# Designing a Minibinder Against a YhcH/YjgK/YiaL Family Protein

The target is a YhcH/YjgK/YiaL family protein from Acidaminococcus; the chain shown may be one domain of it. The binder is a 92-residue helical minibinder.

Target sequence: MITGTQKEIDRILPFMTGRLQKALAAVRDLDLETLPLGKTIIDGEEIFVSTNEYETEPFEDRRPEKHECYIDIQLMAEGTETLGFTDVEHVSDMTEDRRKTSDVSFYGKTERENVVTLQKGDFAIFFPWEVHRPNCEAQEGKPSHVKKAVVKVRFDGK

Starting binder sequence: SKELAERQKEEMKEQIKAAARKLVKDKKLQKKAVKKVEEAFEKAKGKLPFYARVAVTKAMKKILKEAGLSETFKKFLVELQRIYERVVGTSQ

Here is the predicted structure of the unmutated complex.
């Protein structure tokens, strides 16, 4: 997991290569005020943005999830969201498998889970070897309205 | 491909210019808006259609908000998204 701010993406770009570097450069150019809901293609199926709105929920009610085909760059446009994350080696009990249709699988049990809290302009990068628990309340019992851009970056298994 | 991206940008540009003409009623401002759309696409030459969209959004935000036409800008963003999805989202 890598976290940072949209304003400071140029600080991390020199340490990135390939499609991820190209995607982070595009994230730098996203205007948080004018993000449309739904899917926006940046580079065919290689890089696209899925922008959604929702209310955060209790941490324990959220399911850990994993992607195999895409890296997630999750950019907060509005509100506050906590995300849990851990290495795939620390998860068990796959509860739902949608890998063939939606590039997602869900898990029932995690160990060594860490958290990151994102506010407007913050991003987090989740790789295919990581499980993340999105849409969690930053404070118990205090839901936040969230607008989030999830930039999907095709991962070729290396 | 580079050829596909340039074709997509040309199609986008013409539809976005038409949207600007429809939404911006003041003729002097309309002519300026159309010119700024053309300039945005020239700046995006050789780049993905996404960057033409970025440039157009920035230019139109400035023009329309400075003219006190924030509702016109919101309508333009709706049309811009529709055009982008039709042209770029239909590539095969």
């Amino acid at each position: 997991m890598i976290t940072g701010t949209q304003k400071e993406i140029d600080r991390i770009l020199p340490f990135m290569t390939g499609r991820l570097q190209k995607a982070l450069a595009a994230v730098r150019d996203l205007d948080l005020e004018t993000l449309p809901l739904g899917k926006t293609i940046i580079d065919g199926e290689e890089i696209f943005v899925s922008t959604n709105e929702y209310e955060t929920e209790p941490f324990e009610d959220r399911r850990p999830e994993k992607h195999e085909c895409y890296i997630d760059i999750q950019l907060m446009a509005e509100g506050t969201e906590t995300l849990g994350f851990t290495d795939v080696e620390h998860v068990s009990d796959m509860t739902e498998d949608r890998r063939k249709t939606s590039d997602v699988s869900f898990y029932g049990k995690t160990e060594r889970e860490n958290v990151v809290t994102l506010q407007k302009g913050d991003f987090a990068i989740f790789f295919p070897w990581e499980v993340h628990r999105p849409n969690c309340e930053a404070q118990e019992g205090k839901p936040s309205h969230v607008k989030k851009a999830v930039v999907k970056v095709r991962f070729d298994g290396k | 491909s580079k050829e596909l991206a340039e074709r997509q940008k040309e199609e986008m540009k013409e539809q976005i210019k038409a949207a600007a003409r429809k939404l911006v009623k003041d003729k002097k401002l309309q002519k300026k808006a159309v010119k700024k759309v053309e300039e945005a696409f020239e700046k995006a030459k050789g780049k993905l259609p996404f960057y033409a969209r970025v440039a157009v959004t920035k230019a139109m935000k400035k023009i329309l908000k400075e003219a006190g036409l924030s509702e016109t800008f919101k309508k333009f963003l709706v049309e811009l998204q529709r055009i982008y999805e039709r042209v770029v989202g239909t590539s095969q």

The site on the target combines a helix (K22, A25, A26, D29), the loop after it (L30, D31, E33, T34, P36) and a strand (K39 to D43). It is a mixed surface: greasy patches from A26, L30, I41 and I42 sit beside charged residues such as D31 and E33.

The starting binder covers it mainly with helices 3 and 4. On helix 3, F50 rests against the target's A26, L30 and I42, and K61 forms a salt bridge with D31. On helix 4, F73 and L77 lie on T34, Q81 meets P36, Y84 contacts I41 and hydrogen-bonds to its backbone, and V88 also contacts I41. From a loop, L48 touches D43.

No assay stands behind any of this: the structures and every effect on binding are model predictions. Each design below is compared with the current lead, which at first is the starting binder.

## K32→E

Problem: K32 is on the binder's helix 2 and has no lasting contact with the target. The mutation swaps a positive charge for a negative one. Would K32→E be considered an affinity-maturing change?

Solution: Yes, it is predicted to mature affinity, and it becomes the current lead. E32 still makes no lasting contact with the target, though the binder's modelled placement shifts. The contacts do not explain the gain.

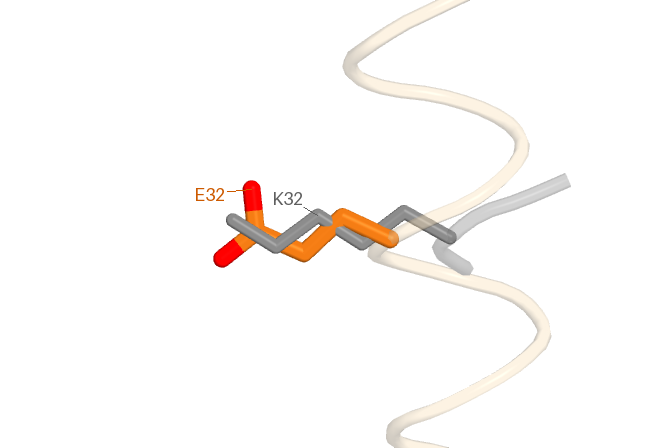
K32→E on the binder, with the old side chain in gray and the new one in orange; no target residue (blue) is close enough to be drawn. In every panel, a dashed line is a polar contact in that particular model; the discussion ignores those that don't recur across predictions.

## L77→E

Problem: L77 is on the binder's helix 4, where its greasy side chain lies against the target's T34. The mutation puts a negative charge there. Is L77→E bad news for binding?

Solution: Yes, predicted binding suffers badly, and the current lead stays. E77 still touches T34, but K65 on the binder loses its salt bridge with the target's E33. A likely reason is that a charged side chain is a poor substitute for a greasy one at this contact.

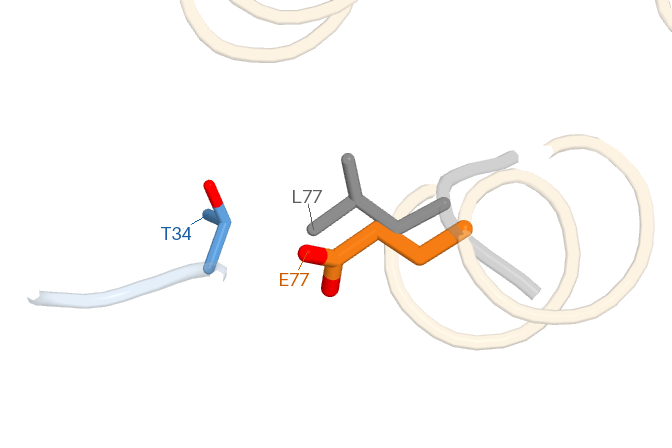
L77→E on the binder, with T34 of the target.

## F50→W, K61→I, L77→T, E85→Y

Problem: This design changes four binder residues. In the current lead, F50 fills in against the target's A26, L30 and I42; K61 forms salt bridges with D31 and E33; L77 lies on T34; and E85 just reaches K39. Does the variant represent an improvement in binding to the target?

Solution: No, a large regression is predicted, and the current lead stays. The model finds no placement it can trust, so the new side chains have no contacts worth reading. Losing K61's positive charge beside two acids may contribute, but the four mutations cannot be told apart.

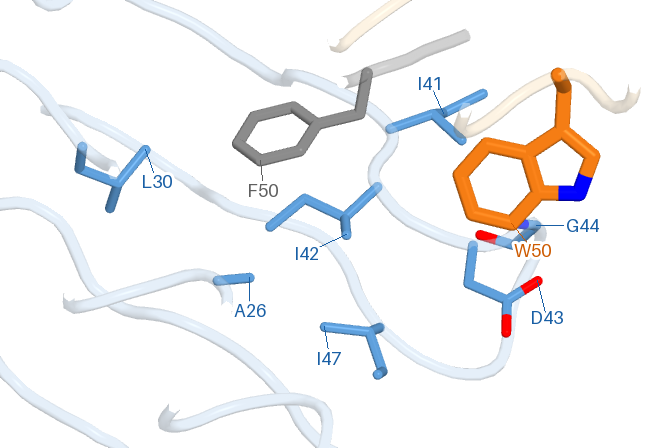
F50→W laid onto the earlier design's pose, with A26, L30, I41, I42, D43, G44 and I47 of the target.

## F50→Y

Problem: Here F50 on helix 3 changes alone. It sits against the target's A26, L30 and I42, and tyrosine keeps the aromatic ring while adding a hydroxyl. F50→Y: keep or toss, binding-wise?

Solution: Toss; binding is predicted to worsen, and the current lead stays. Y50 keeps all three neighbors and adds a hydrogen bond to the backbone of A26, while the binder's Y84 also reaches T40. More contacts do not bring a better result here. Perhaps the added polar group is costly in such greasy surroundings.

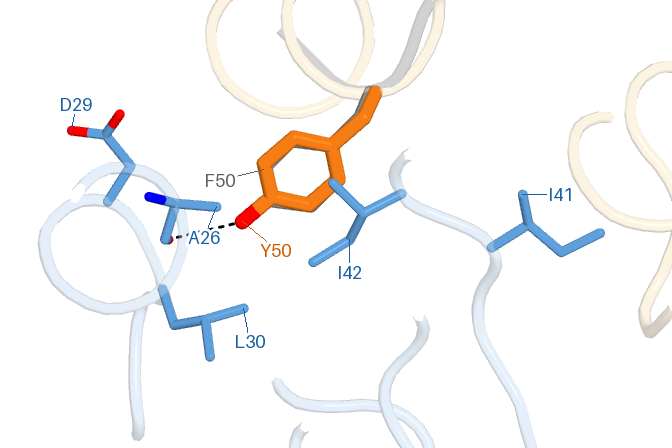
F50→Y on the binder, with A26, D29, L30, I41 and I42 of the target.

## K43→A, R53→K

Problem: K43, on the binder's helix 2, has no lasting contact with the target. R53, on helix 3, lightly brushes the target's P36 and T40. The first mutation removes a charge; the second preserves it. Might the K43→A, R53→K variant be expected to bind the target more poorly?

Solution: No; it is predicted to bind better, and it becomes the current lead, with K32→E retained. A43 remains clear of the target and K53 makes the same light contacts as R53. Elsewhere on the binder, Q81 gains a hydrogen bond to T40 and Y84 now rests on T40 too. Those added contacts may account for the gain, but which mutation brings them is unknown.

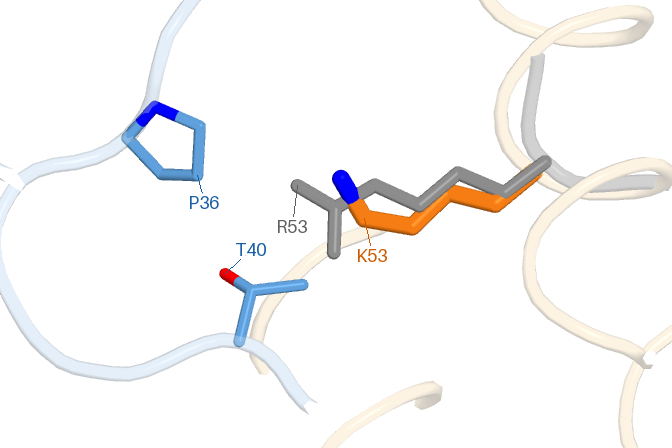
R53→K on the binder, with P36 and T40 of the target.

## K61→R, L77→N, Q81→M, G89→R

Problem: K61 bridges to the target's D31 and E33, L77 lies on T34, Q81 touches P36 and hydrogen-bonds to T40, and G89 skims I41. K61→R keeps its charge, while the other three mutations change polarity or size. Would this set be considered an affinity-maturing change?

Solution: No, it is predicted to erode affinity severely, and the current lead stays. No dependable placement emerges, so the new contacts are unknown. Methionine cannot replace the hydrogen bond made by Q81's side chain, which may matter, but nothing here separates the four mutations.

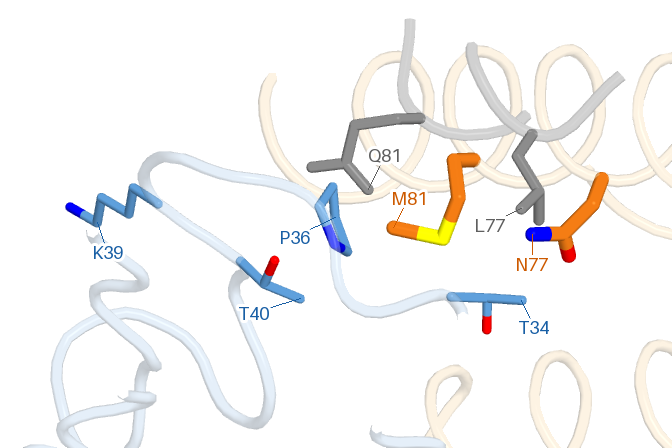
L77→N and Q81→M on the binder, with T34, P36, K39 and T40 of the target.

## Q81→L

Problem: Q81 on helix 4 is now changed by itself. It rests on the target's P36 and hydrogen-bonds to T40. Leucine is similar in size but purely greasy. Is Q81→L bad news for binding?

Solution: Yes, predicted binding suffers greatly, and the current lead stays. The model no longer places the binder with confidence, so L81 has no reliable contacts to describe. The likely reason is polarity: leucine cannot form the hydrogen bond to T40.

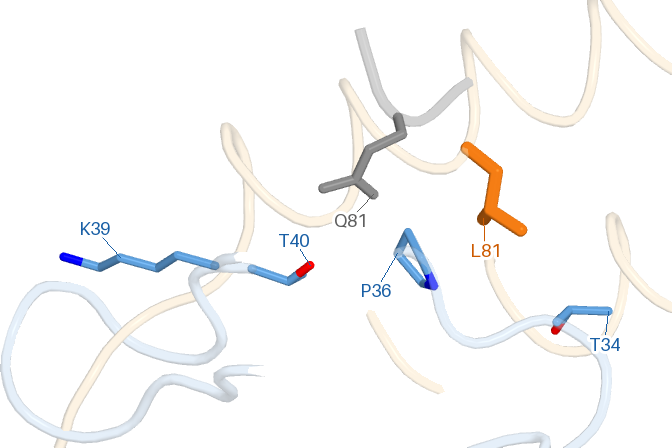
Q81→L laid onto the earlier design's pose, with T34, P36, K39 and T40 of the target.

## F50→M

Problem: F50 still lies against the target's A26, L30 and I42. Methionine is greasy as well, but it is flexible and has no ring. Does the F50→M variant represent an improvement in binding to the target?

Solution: No, a large regression is predicted, and the current lead stays. The binder settles in a different placement, where M50 touches G38 and S50 of the target instead. This suggests that greasiness alone is not enough at this position and that the aromatic ring matters.

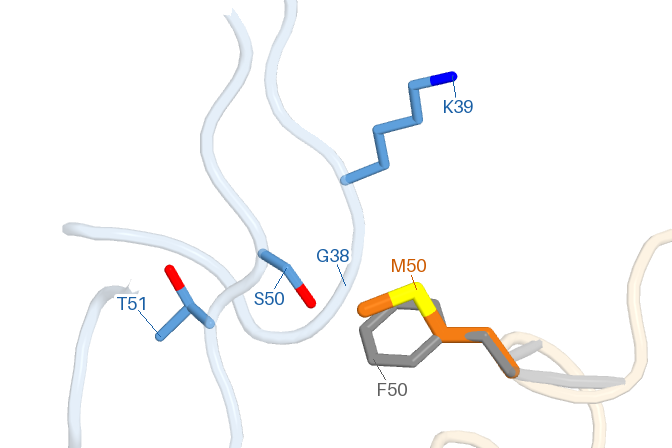
F50→M, with the old binder laid onto the new pose and G38, K39, S50 and T51 of the target.

## Y51→R

Problem: Y51, next to F50 on helix 3, makes only light contact with the target's K22, A25, A26 and D29. Arginine brings a long, positively charged side chain. Y51→R: keep or toss, binding-wise?

Solution: Toss; binding is predicted to worsen greatly, and the current lead stays. R51 does gain a salt bridge with D29, and F50 also reaches T40. These contacts look favorable, so they do not explain the loss. A new salt bridge is no guarantee of a better design.

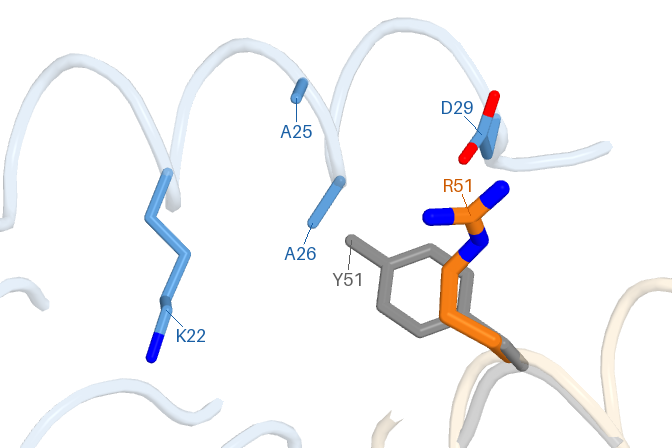
Y51→R on the binder, with K22, A25, A26 and D29 of the target.

## A5→R

Problem: A5 is on the binder's helix 1 and makes no lasting contact with the target. The mutation replaces a tiny side chain with a long, positive one. Might the A5→R variant be expected to bind the target more poorly?

Solution: No; predicted binding is about the same, so the current lead stays. R5 comes near the target's K22, which carries the same charge. Any repulsion is probably too weak to show.

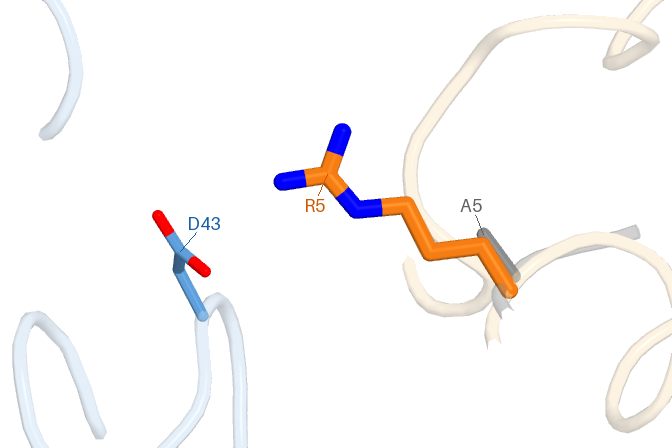
A5→R on the binder, with D43 of the target.

## Y51→F, V88→Q

Problem: Y51 lightly touches the target's K22, A25, A26 and D29, while V88, on helix 4, rests on I41. One mutation removes a hydroxyl; the other exchanges a greasy side chain for a polar one. Would the pair be considered an affinity-maturing change?

Solution: No, it is predicted to erode affinity heavily, and the current lead stays. The binder adopts another placement, with F51 against K39 and the backbone of Q88 hydrogen-bonded to S102. Losing V88's greasy contact with I41 could contribute, but the pair does not show which mutation is responsible.

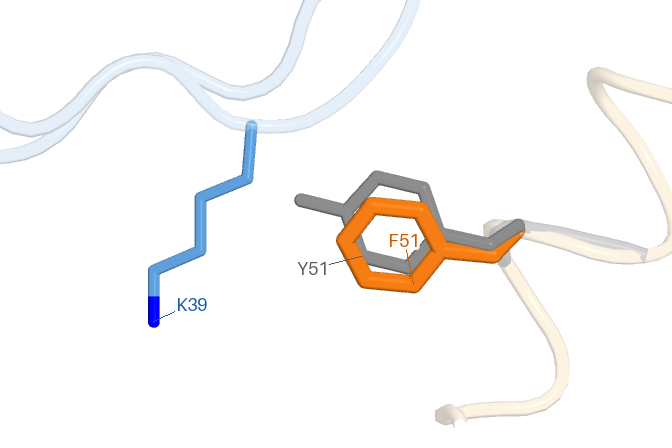
Y51→F, with the old binder laid onto the new pose and K39 of the target.

## A18→E, V34→I, Y84→F, V88→G

Problem: A18 on helix 1 and V34 on helix 2 have no lasting target contacts. On helix 4, Y84 rests on the target's T40 and I41 and hydrogen-bonds to the backbone of I41, which V88 also touches. Is this set of mutations bad news for binding?

Solution: No, it is neutral news: predicted binding is about level, and the current lead stays. The binder is placed differently, with E18, I34 and F84 all free of lasting contacts and G88 just reaching R98. The lost contacts would suggest a penalty, so the level result is unexplained. It does not show that any one of these mutations is harmless in the original placement.

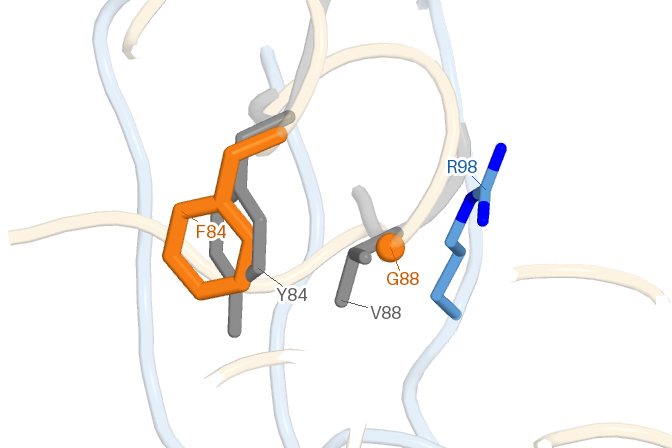
Y84→F and V88→G, with the old binder laid onto the new pose and R98 of the target.

## F50→W, L77→P

Problem: F50 covers the target's A26, L30 and I42, and L77 lies on T34. Tryptophan is a larger aromatic, while proline fits poorly inside a helix. Does the F50→W, L77→P variant represent an improvement in binding to the target?

Solution: No, a large regression is predicted, and the current lead stays. The model offers no trustworthy placement, so neither W50 nor P77 has contacts to interpret. Proline may disturb helix 4, and tryptophan may be too bulky; the pair leaves both possibilities open.

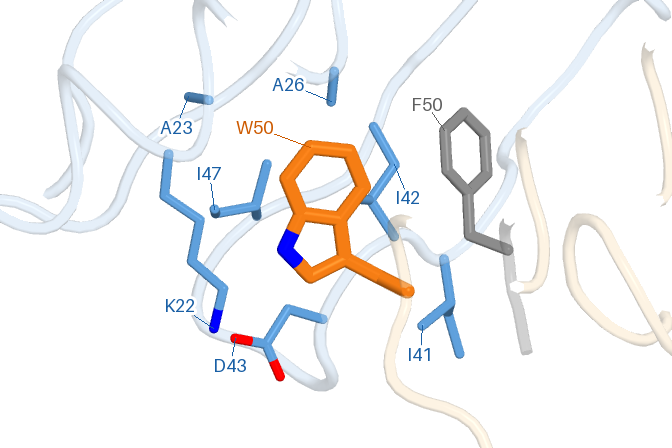
F50→W laid onto the earlier design's pose, with K22, A23, A26, I41, I42, D43 and I47 of the target.

## F50→W, Y51→L, V54→Y, Y84→W

Problem: F50 sits on the target's A26, L30 and I42; Y51 brushes K22, A25, A26 and D29; V54 skims D29; and Y84 contacts T40 and I41, with a hydrogen bond to the backbone of I41. This set of mutations: keep or toss, binding-wise?

Solution: Toss; binding is predicted to worsen greatly, and the current lead stays. In a changed placement, W50 rests on G38 and K39 and Y54 on L37, while L51 and W84 find no lasting partner. The added aromatic bulk may not fit the original site, but the mutations cannot be separated.

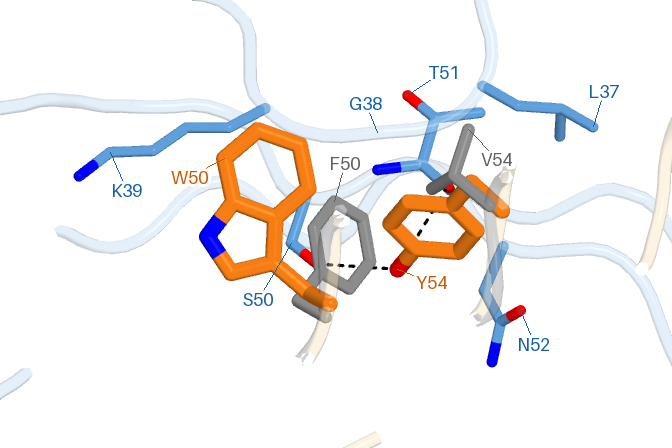
F50→W and V54→Y, with the old binder laid onto the new pose and L37, G38, K39, S50, T51 and N52 of the target.

## Y51→N

Problem: Y51 lightly contacts the target's K22, A25, A26 and D29. Asparagine is smaller, polar and uncharged. Might the Y51→N variant be expected to bind the target more poorly?

Solution: No; binding is predicted to be similar, and the current lead stays. N51 has no lasting target contact, and the binder takes up a different placement. The contacts do not explain why the result holds level.

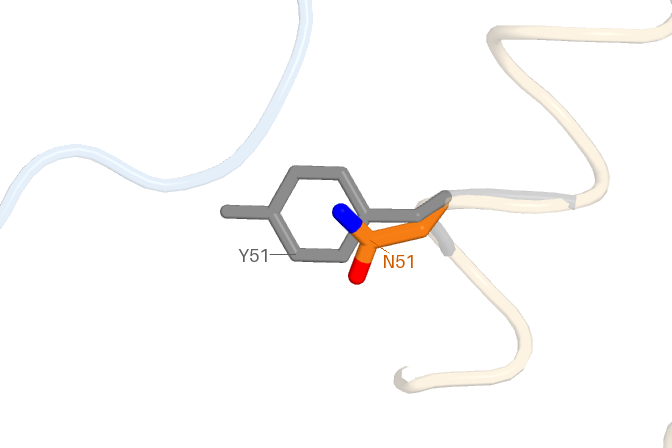
Y51→N, with the old binder laid onto the new pose; no target residue is close enough to be drawn.

## K13→R, E14→K, E38→D, T90→S

Problem: K13 and E14 are on helix 1, E38 is on helix 2, and T90 is in the loop after helix 4. None has a lasting contact with the target. Only E14→K reverses a charge; the others are conservative. Would this set be considered an affinity-maturing change?

Solution: Yes, it is predicted to mature affinity, and it becomes the current lead, on top of K32→E, K43→A and R53→K. All four new residues also stay clear of the target. The contacts give no reason for the gain, and no single mutation can claim it.

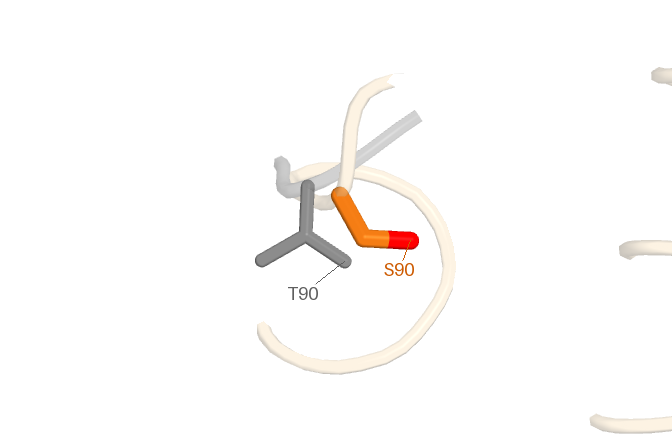
T90→S on the binder; no target residue is close enough to be drawn.

## Y51→L, F73→T, V88→L, G89→L

Problem: In the current lead, Y51 rests on the target's A26, F73 on T34 and V88 on I41, while G89 skims I41. The mutations remove two aromatic rings and enlarge two side chains near I41. Is this set bad news for binding?

Solution: Yes, predicted binding suffers severely, and the current lead stays. There is no reliable placement from which to read new contacts. Losing both rings may hurt, but the four mutations remain tangled together.

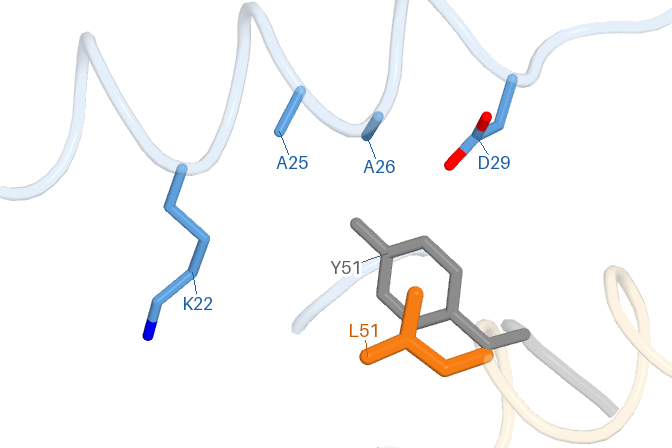
Y51→L on the binder, with K22, A25, A26 and D29 of the target.

## L48→M, V54→M

Problem: L48, in the loop before helix 3, rests on the target's D43. V54, on helix 3, barely reaches D29. Both become the longer, more flexible methionine. Does the L48→M, V54→M variant represent an improvement in binding to the target?

Solution: No, a regression is predicted, and the current lead stays. M48 now touches K22, I42 and D43, M54 touches D29 and L30, and F50 also reaches T40. The contacts increase while the prediction worsens, so they do not explain the result.

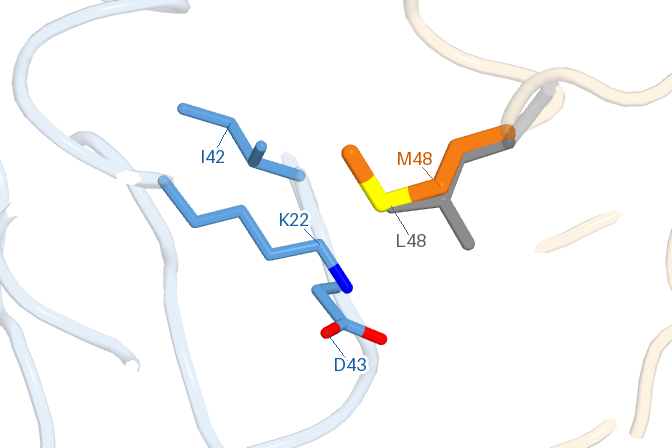
L48→M on the binder, with K22, I42 and D43 of the target.

## The best design

The overall best is the lead carrying K13→R, E14→K, K32→E, E38→D, K43→A, R53→K and T90→S. Its binding is predicted to be far better than that of the starting binder, and its modelled interface is confident.

Final binder sequence: SKELAERQKEEMRKQIKAAARKLVKDKKLQKEAVKKVDEAFEAAKGKLPFYAKVAVTKAMKKILKEAGLSETFKKFLVELQRIYERVVGSSQ

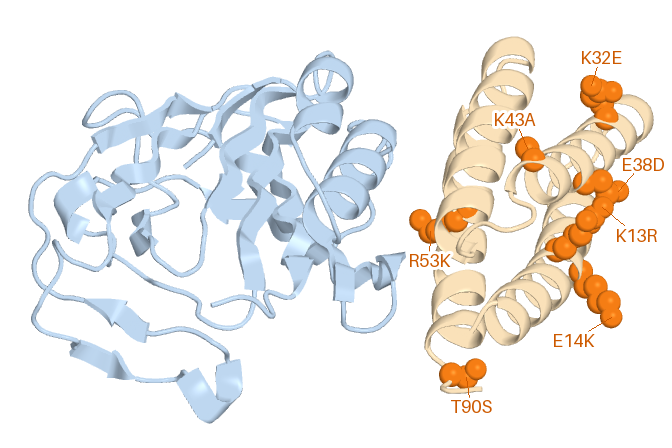
The whole final complex, with the target in pale blue, the binder in pale orange and the side chains that differ from the start as orange spheres.

## What this target wants from a binder

The predictions favor a greasy, aromatic anchor at binder position 50, facing the target's L30 and I42. Phenylalanine does best there: tyrosine alone is worse and methionine alone far worse. Tryptophan appears only in failing sets, so its own effect is unproven.

Position 81 favors glutamine, which meets P36 and hydrogen-bonds to T40; leucine alone is far worse. Position 77 favors leucine against T34. Glutamate alone is far worse there, while threonine, asparagine and proline are tested only in company.

Position 51 is less clear. Tyrosine rests on A26 in the best design, asparagine holds level in another placement, and arginine is best avoided despite its salt bridge.

Other contacts are worth keeping, with less certainty: K61 for its salt bridge with D31, Y84 for T40 and the backbone of I41, F73 for T34, V88 for I41, and L48 for D43. Their mutations come only in groups, and one group changing both Y84 and V88 holds level. T57, which touches T34 in the best design, is never varied.

The predictions also favor exploring positions away from the interface. Every mutation in the best design has little or no direct contact with the target, although the reason for the gains remains open. Above all, a longer list of contacts is not proof of a better binder: F50→Y, Y51→R and the double methionine design all gain contacts and are still predicted to do worse.